User: The target is the carrier domain of polyketide synthase GfsA from Streptomyces halstedii.

Target sequence: QELLDFVCEHTAAVLGHSGAGMVDPGRGFLEAGVDSLAAVELRNRIGGVLGIRLSATLVFDYPSPVLLAGHIGEQL

Starting antibody Fv, numbered sequentially along each chain: VH: QVQLVQSGAEVKKPGASVKVSCKASGYTFTSRYINWVRQAPGQGLEWMGDINPNDGDTQYDKKFQGRVTMTRDTSISTAYMELSRLRSDDTAVYYCARPLGRRRSSRVLYVWGQGTTVTVSS VL: DIQMTQSPSFLSASVGDRVTITCRASQGISNNLAWYQQKPEKAPKRLIYAADVLASGVPSRFSGSGSGTEFTLTISSLQPEDFATYYCQQHKSYPITFGQGTKLEIK

Computed backbone of the complex, before any changes:
């Protein structure tokens, strides 16, 4: 749950939304408007805060906030 | 729910030591560093150090090196901070806090204990 | 060590005002800055981290900006419950360091 909130917070930030509440955790990043530039920014920002290196294809491999948070929880 | 619950208020004389406990619940205790931060009355926040609960490795701010010892007991999911040779200016509220991520490079403090007031007076 | 300096140390404002608090780092910290709110006898509450990422459950009137050495916390329309002391914290390196705080008082 903390990791899901964390992913949604960053997704809102890269999309210019006012907060994590604007992000549907089950909706695909592409459908929500995360283009390839925003996807790179999302990966870099998440990795920076957690202090980890993340895959270049992260957002494609785990294409929604729920899936990405699940991946981060398993790998961390 | 994730919580850090600290031991109760302490009154100490100069020269004594104090040991504050911080019991974690709602997550795997060994998965996150425990940080200690204090706040003197009417003053700001001051980081003291952290401990890796998994292996007991510590780092301390220079100001406290030699007087502080951080330990943990993984069997009861509890971290400890002990400060020795207390002085009146050690009077403060002492907090434990933990970050989100597992690595020491995760430095944003997500979950805070309620604080433990330590008063050092003659 | 990275020193964090906040200004102003004390701020008085009216309900509805736009309030800006600034934080300066003694060396570049990229976007590694967090803002905390603290009310009397309570632990700090995380508001913003990574300079501009709003924590879940924090009202959208709070926002952060900046990078490098200069950062701001903005409250777009001050509410009575925003009376508190605000601290910045760099999260770039150890030791973790905080600004000295800004006490916000409602007129």

All structures and binding effects here are computed, not measured.

The first round makes heavy S105K, light N31Y and light K92N. Heavy S105 hydrogen-bonds to the target's G51 backbone, light N31 grazes target R45, and light K92 has no stable contact. Tell me what this does to affinity.

Model: It raises predicted affinity, and this design becomes the reference. Light Y31 rests against target R45 and hydrogen-bonds to the N44 backbone. Heavy K105 loses the serine's bond, but heavy S106 gains one to the target's V49 backbone, while light N92 stays clear. Tyrosine's broad ring may suit the arginine, though no change is isolated.

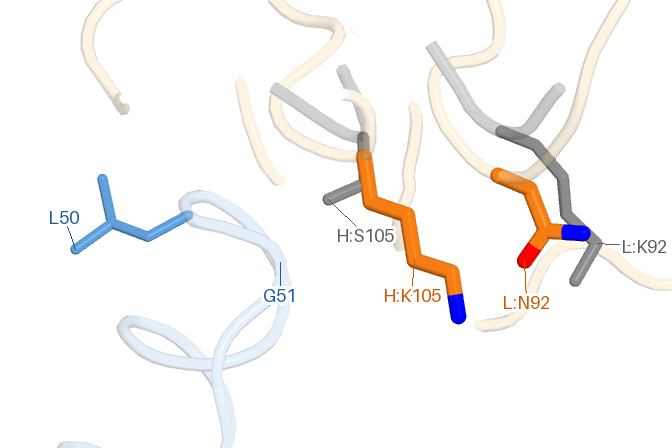
Heavy S105K and light K92N with target L50 and G51; old side chains are gray, new ones orange and target residues blue. Only one of the repeated predictions is pictured each time, with dashes for its possible hydrogen bonds; a bond that most other predictions lack is treated as absent in the text.

User: Next come light A50T, A55N and S56K. Light A50's backbone bonds to target R45, light A55 brushes target E9, and light S56 touches target D5 and bonds to E9. Do they improve binding, or are they a liability?

Model: Neither; they are predicted to be neutral, so the reference stays. Light K56 forms a salt bridge with target D5, and light T50 meets target H10. Losing the serine's side-chain bond, and light Y31's bond to target N44, may offset that.

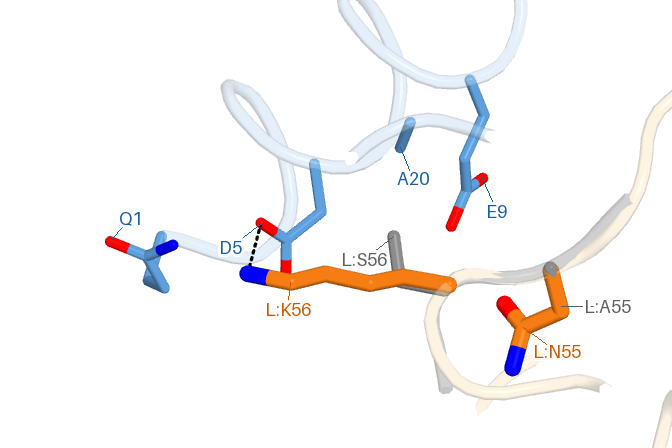
Light S56K and A55N with target Q1, D5, E9 and A20.

User: Framework residue light Y49 lies against target F6, E9, H10 and V49, hydrogen-bonding to E9 and H10. Is light Y49R expected to increase affinity?

Model: No; a large decrease is expected. Arginine makes a salt bridge with target E9 and still bonds to H10, but no longer packs against it. This partly hydrophobic patch probably prefers an aromatic ring to a flexible, charged chain.

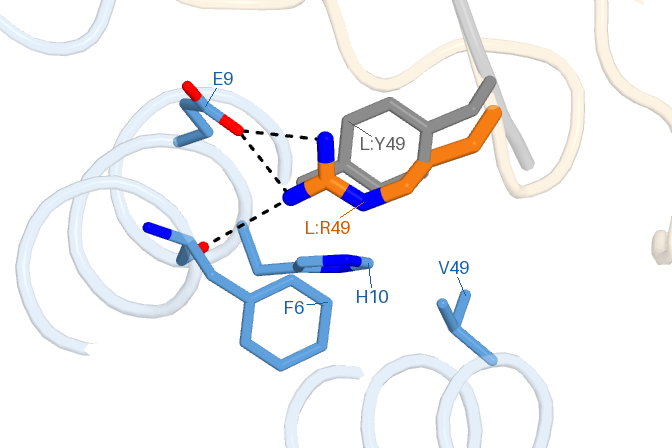
Light Y49R with target F6, E9, H10 and V49.

User: Heavy R102 touches target L76, heavy Y110 skims target E2, F6 and E9, and light Y31 meets target N44 and R45. Would dropping a variant with heavy R102L, heavy Y110W and light Y31L mean missing a better binder?

Model: No, drop it; predicted binding declines. Both leucines keep their packing partners and heavy W110 settles against target F6, but light L31 and heavy S106 lack the bonds to target N44 and V49. Those losses may outweigh the added hydrophobic contact.

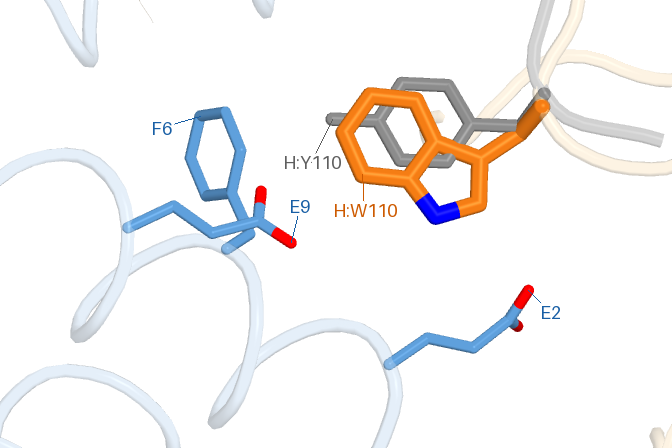
Heavy Y110W with target E2, F6 and E9.

User: Heavy L100, in CDR-H3, nestles among target E2, L3, F6 and L50. What does heavy L100W do to affinity?

Model: It sharply lowers predicted affinity. No reliable pose emerges, so new contacts cannot be read. Tryptophan may be too bulky for the space leucine fills.

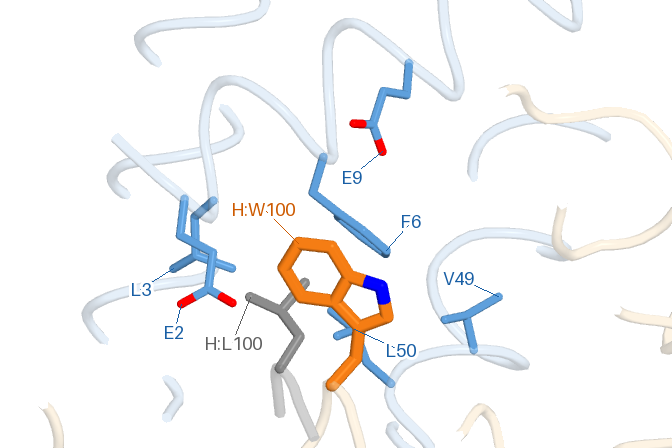
Heavy L100W with target E2, L3, F6 and L50.

User: Heavy K105 grazes target V49 and G51, heavy V108 grazes target V49, and light Y94 has no lasting contact. Are heavy K105F, heavy V108I and light Y94S an improvement or a liability?

Model: A large liability, by prediction. Heavy F105 leans on target G51, while the other two add no contact. Light Y49 loses its bond to target H10 and its packing against V49, so the harm may be indirect.

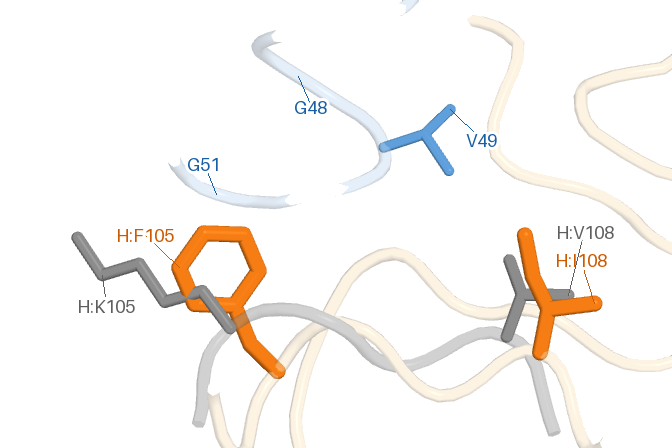
Heavy K105F and V108I with target G48, V49 and G51.

User: Heavy R103 rests on target I52, while heavy S106 touches target L50 and bonds to the V49 backbone. Should heavy R103T with S106A increase affinity?

Model: No; a decrease is expected. Threonine trades target I52 for a bond to the G51 backbone. Alanine still touches target L50 but has no hydroxyl to bond with, and light Y31 loses its bond to target N44. Either change could be responsible.

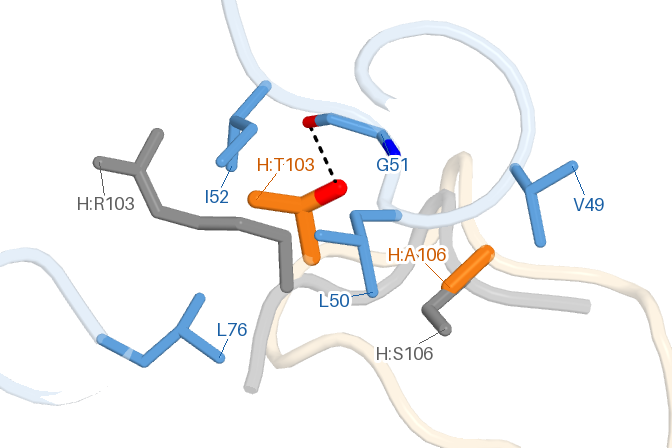
Heavy R103T and S106A with target V49, L50, G51 and I52.

User: Now heavy S106A comes with heavy Y110F. The serine contacts target V49 and L50, and the tyrosine skims target E2, F6 and E9. Would skipping this pair mean missing a better binder?

Model: Yes, keep it; modelled binding is slightly better, making it the reference. Heavy A106 holds on to target L50, and heavy F110 packs against target F6 and V49. Shedding the hydroxyl may let the ring settle onto these nonpolar side chains.

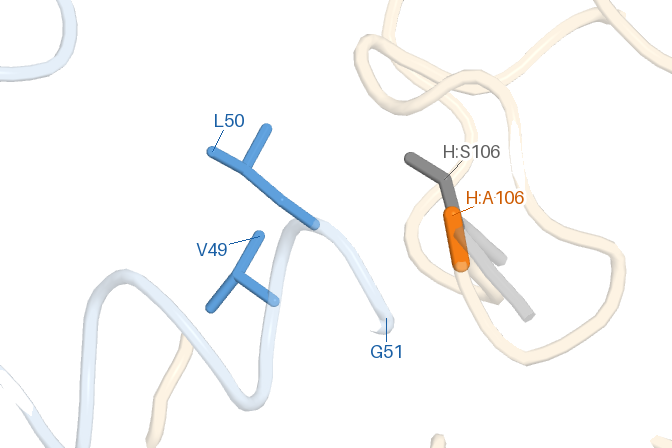
Heavy S106A with target V49, L50 and G51.

User: Heavy R103 now lies against target G51 and I52. Tell me what heavy R103T alone does to affinity.

Model: It lowers predicted affinity slightly. Threonine bonds to the target's G51 backbone, and light R46 gains a salt bridge with target E9. These apparently do not quite replace the longer side chain's packing against target I52.

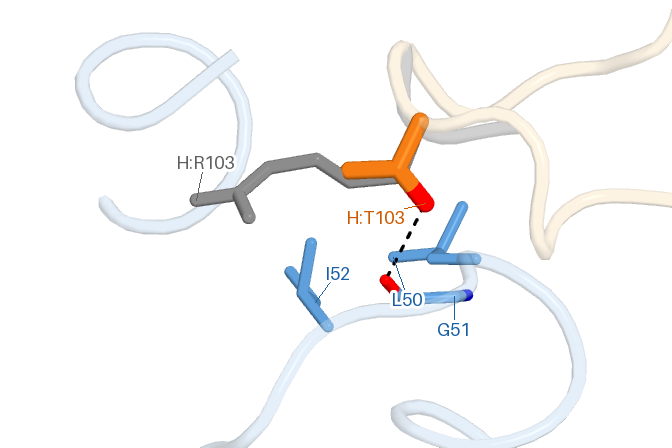
Heavy R103T with target L50, G51 and I52.

User: Heavy L100 sits among target E2, L3, F6 and L50, heavy R103 on target G51 and I52, and light Y31 on target R45. Do heavy L100F, heavy R103T and light Y31K help or hurt?

Model: They hurt predicted binding badly. Heavy F100 keeps leucine's partners and heavy T103 bonds to target G51, but heavy A106 leaves target L50, and light K31 hardly reaches target R45. The ring may displace CDR-H3, or the lysine may be repelled by the arginine.

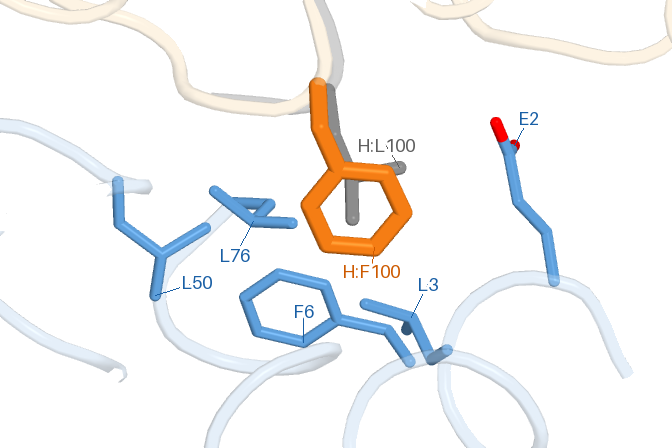
Heavy L100F with target E2, L3, F6, L50 and L76.

User: Light Y31 rests on target R45, while light L33 and Y94 make no consistent contact. Are light Y31N, L33V and Y94N expected to increase affinity?

Model: No; a large decrease is expected. Light N31 only brushes target R45, heavy A106 leaves target L50, and heavy R102 shifts its bond from target L76 to Q75. Light position 33 usually faces the antibody core, so valine might unsettle the loops.

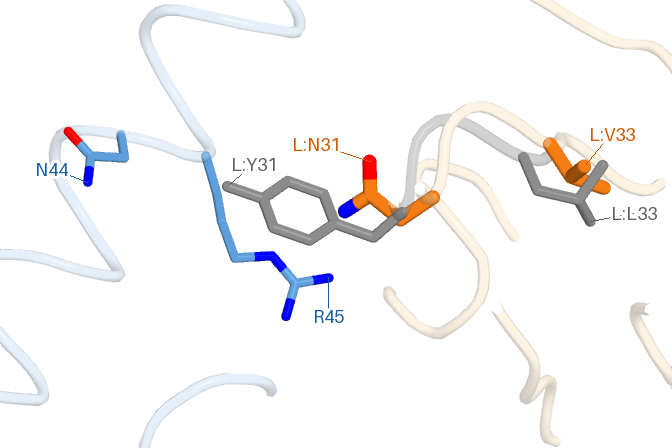
Light Y31N and L33V with target N44 and R45.

User: Another round combines heavy R103T, light Y31N and light Y94F. The arginine touches target G51 and I52, and of the tyrosines only light Y31 has a partner, target R45. Would dropping it cost me a better binder?

Model: No, it is predicted to bind about the same, so the reference stands. Contact with target R45 fades, perhaps balanced by heavy T103 bonding to target G51, heavy V108 meeting target V49 and light R46 pairing with target E9. Light Y31 thus seems dispensable here.

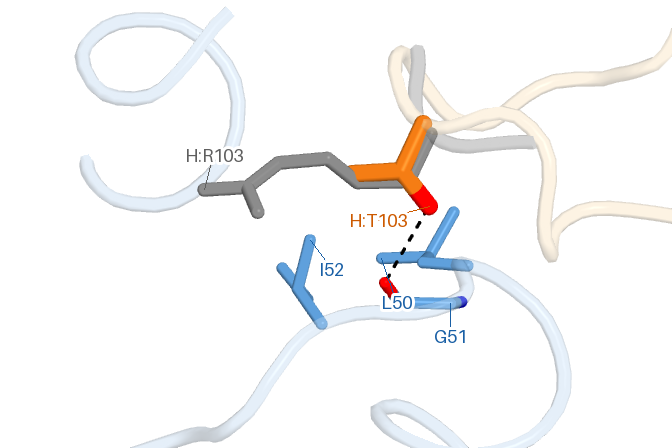
Heavy R103T with target L50, G51 and I52.

User: In CDR-L2, light A50's backbone bonds to target R45, and light D52 forms a salt bridge with it. What do light A50N and D52N do to affinity?

Model: They leave predicted affinity about unchanged, and the reference holds. Light N50 adds bonds to target H10 and the R45 backbone, and light N52 replaces the salt bridge with a hydrogen bond. Heavy R102 lets go of target L76, possibly cancelling any gain.

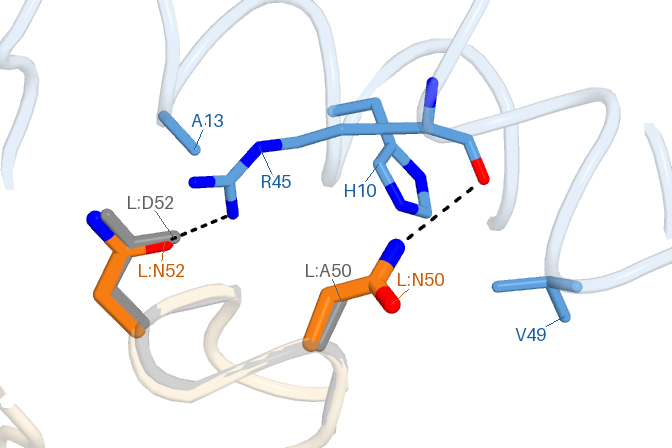
Light A50N and D52N with target H10, A13, R45 and V49.

User: Light Y49 covers target F6, E9, H10 and V49, while light A50 and D52 hold target R45. Do light Y49K, A50G and D52W improve binding, or are they a liability?

Model: They are a severe predicted liability, with no trustworthy pose. Losing the tyrosine is a plausible cause, given light Y49R, though the other changes may contribute.

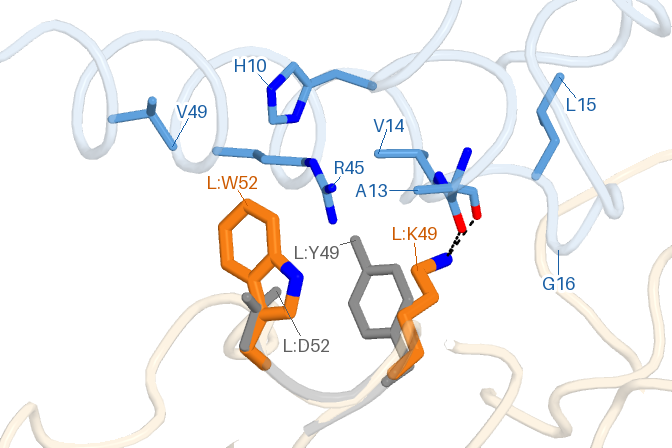
Light Y49K and D52W, the old binder overlaid on the new pose, with target H10, A13, R45 and V49.

User: Is light D52N alone, replacing the aspartate paired with target R45, expected to increase affinity?

Model: Yes, an increase is expected, and this becomes the reference. Asparagine hydrogen-bonds to target R45 instead, which does not by itself explain the gain. Light A50N apparently masks the benefit when the two come together.

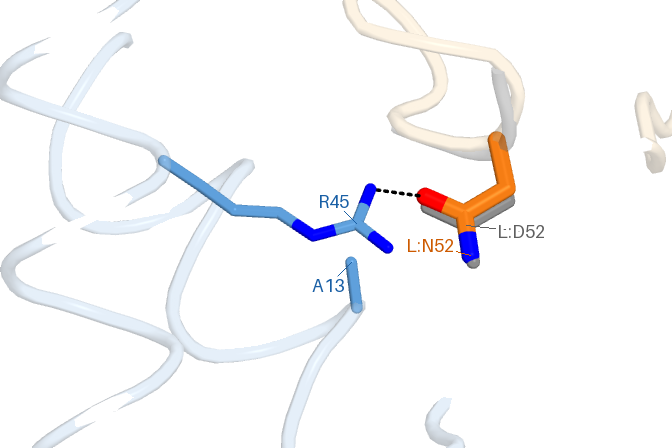
Light D52N with target A13 and R45.

User: Heavy R103 still touches target G51 and I52, while light N32 and Y94 have no regular partner. Would leaving out a variant with heavy R103T, light N32K and light Y94N mean missing a better binder?

Model: Yes, keep it; predicted binding is slightly better, and it becomes the reference. Heavy T103 bonds to the target's G51 backbone, neither new light residue makes stable contact, and light N52 loses its bond to target R45. The contacts leave this gain unexplained.

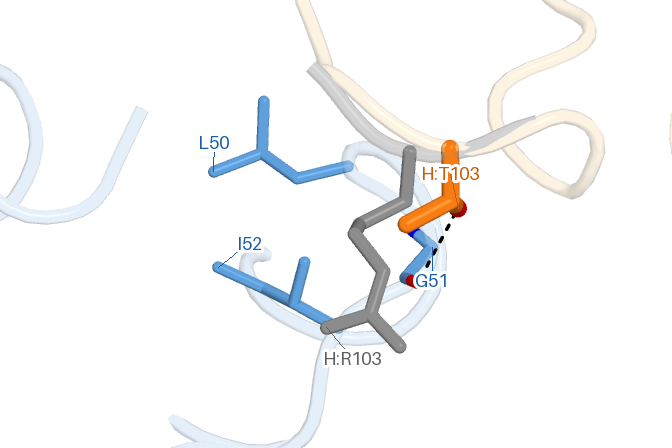
Heavy R103T with target L50, G51 and I52.

User: Which design is best overall, and what does this target want?

Model: The latest reference, which has a confidently modelled interface and is predicted to bind far better than the start. It carries heavy R103T, S105K, S106A and Y110F, with light N31Y, N32K, D52N, K92N and Y94N.

Final design: VH: QVQLVQSGAEVKKPGASVKVSCKASGYTFTSRYINWVRQAPGQGLEWMGDINPNDGDTQYDKKFQGRVTMTRDTSISTAYMELSRLRSDDTAVYYCARPLGRTRKARVLFVWGQGTTVTVSS VL: DIQMTQSPSFLSASVGDRVTITCRASQGISYKLAWYQQKPEKAPKRLIYAANVLASGVPSRFSGSGSGTEFTLTISSLQPEDFATYYCQQHNSNPITFGQGTKLEIK

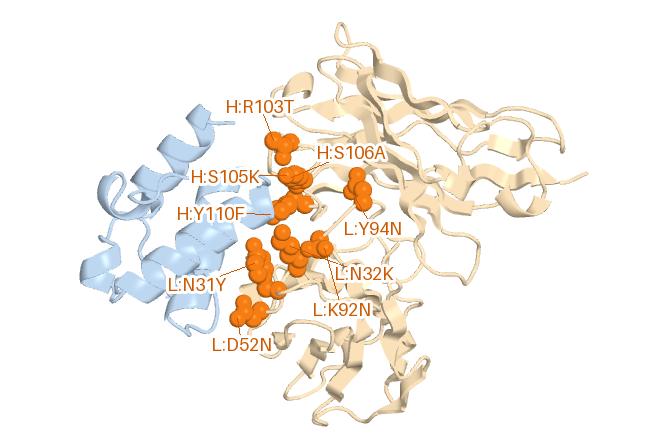
The final complex, target pale blue and binder pale orange, with changed side chains as orange spheres.

The predictions favor two anchors: leucine at heavy 100, against target L3, F6 and L50, and tyrosine at light 49, against target F6, E9, H10 and V49. Nonpolar heavy A106 and F110 together help slightly. Around this core, heavy R98 and light R46 pair with the target's acidic E2 and E9, and light S56 also bonds to target E9. Near target R45, neutral asparagine is favored over aspartate at light 52, while tyrosine at light 31 fits but appears optional.

They argue against bulky aromatics at heavy 100, long basic side chains at light 49 and, less certainly, valine at light 33. An added salt bridge alone is no assurance of better predicted binding.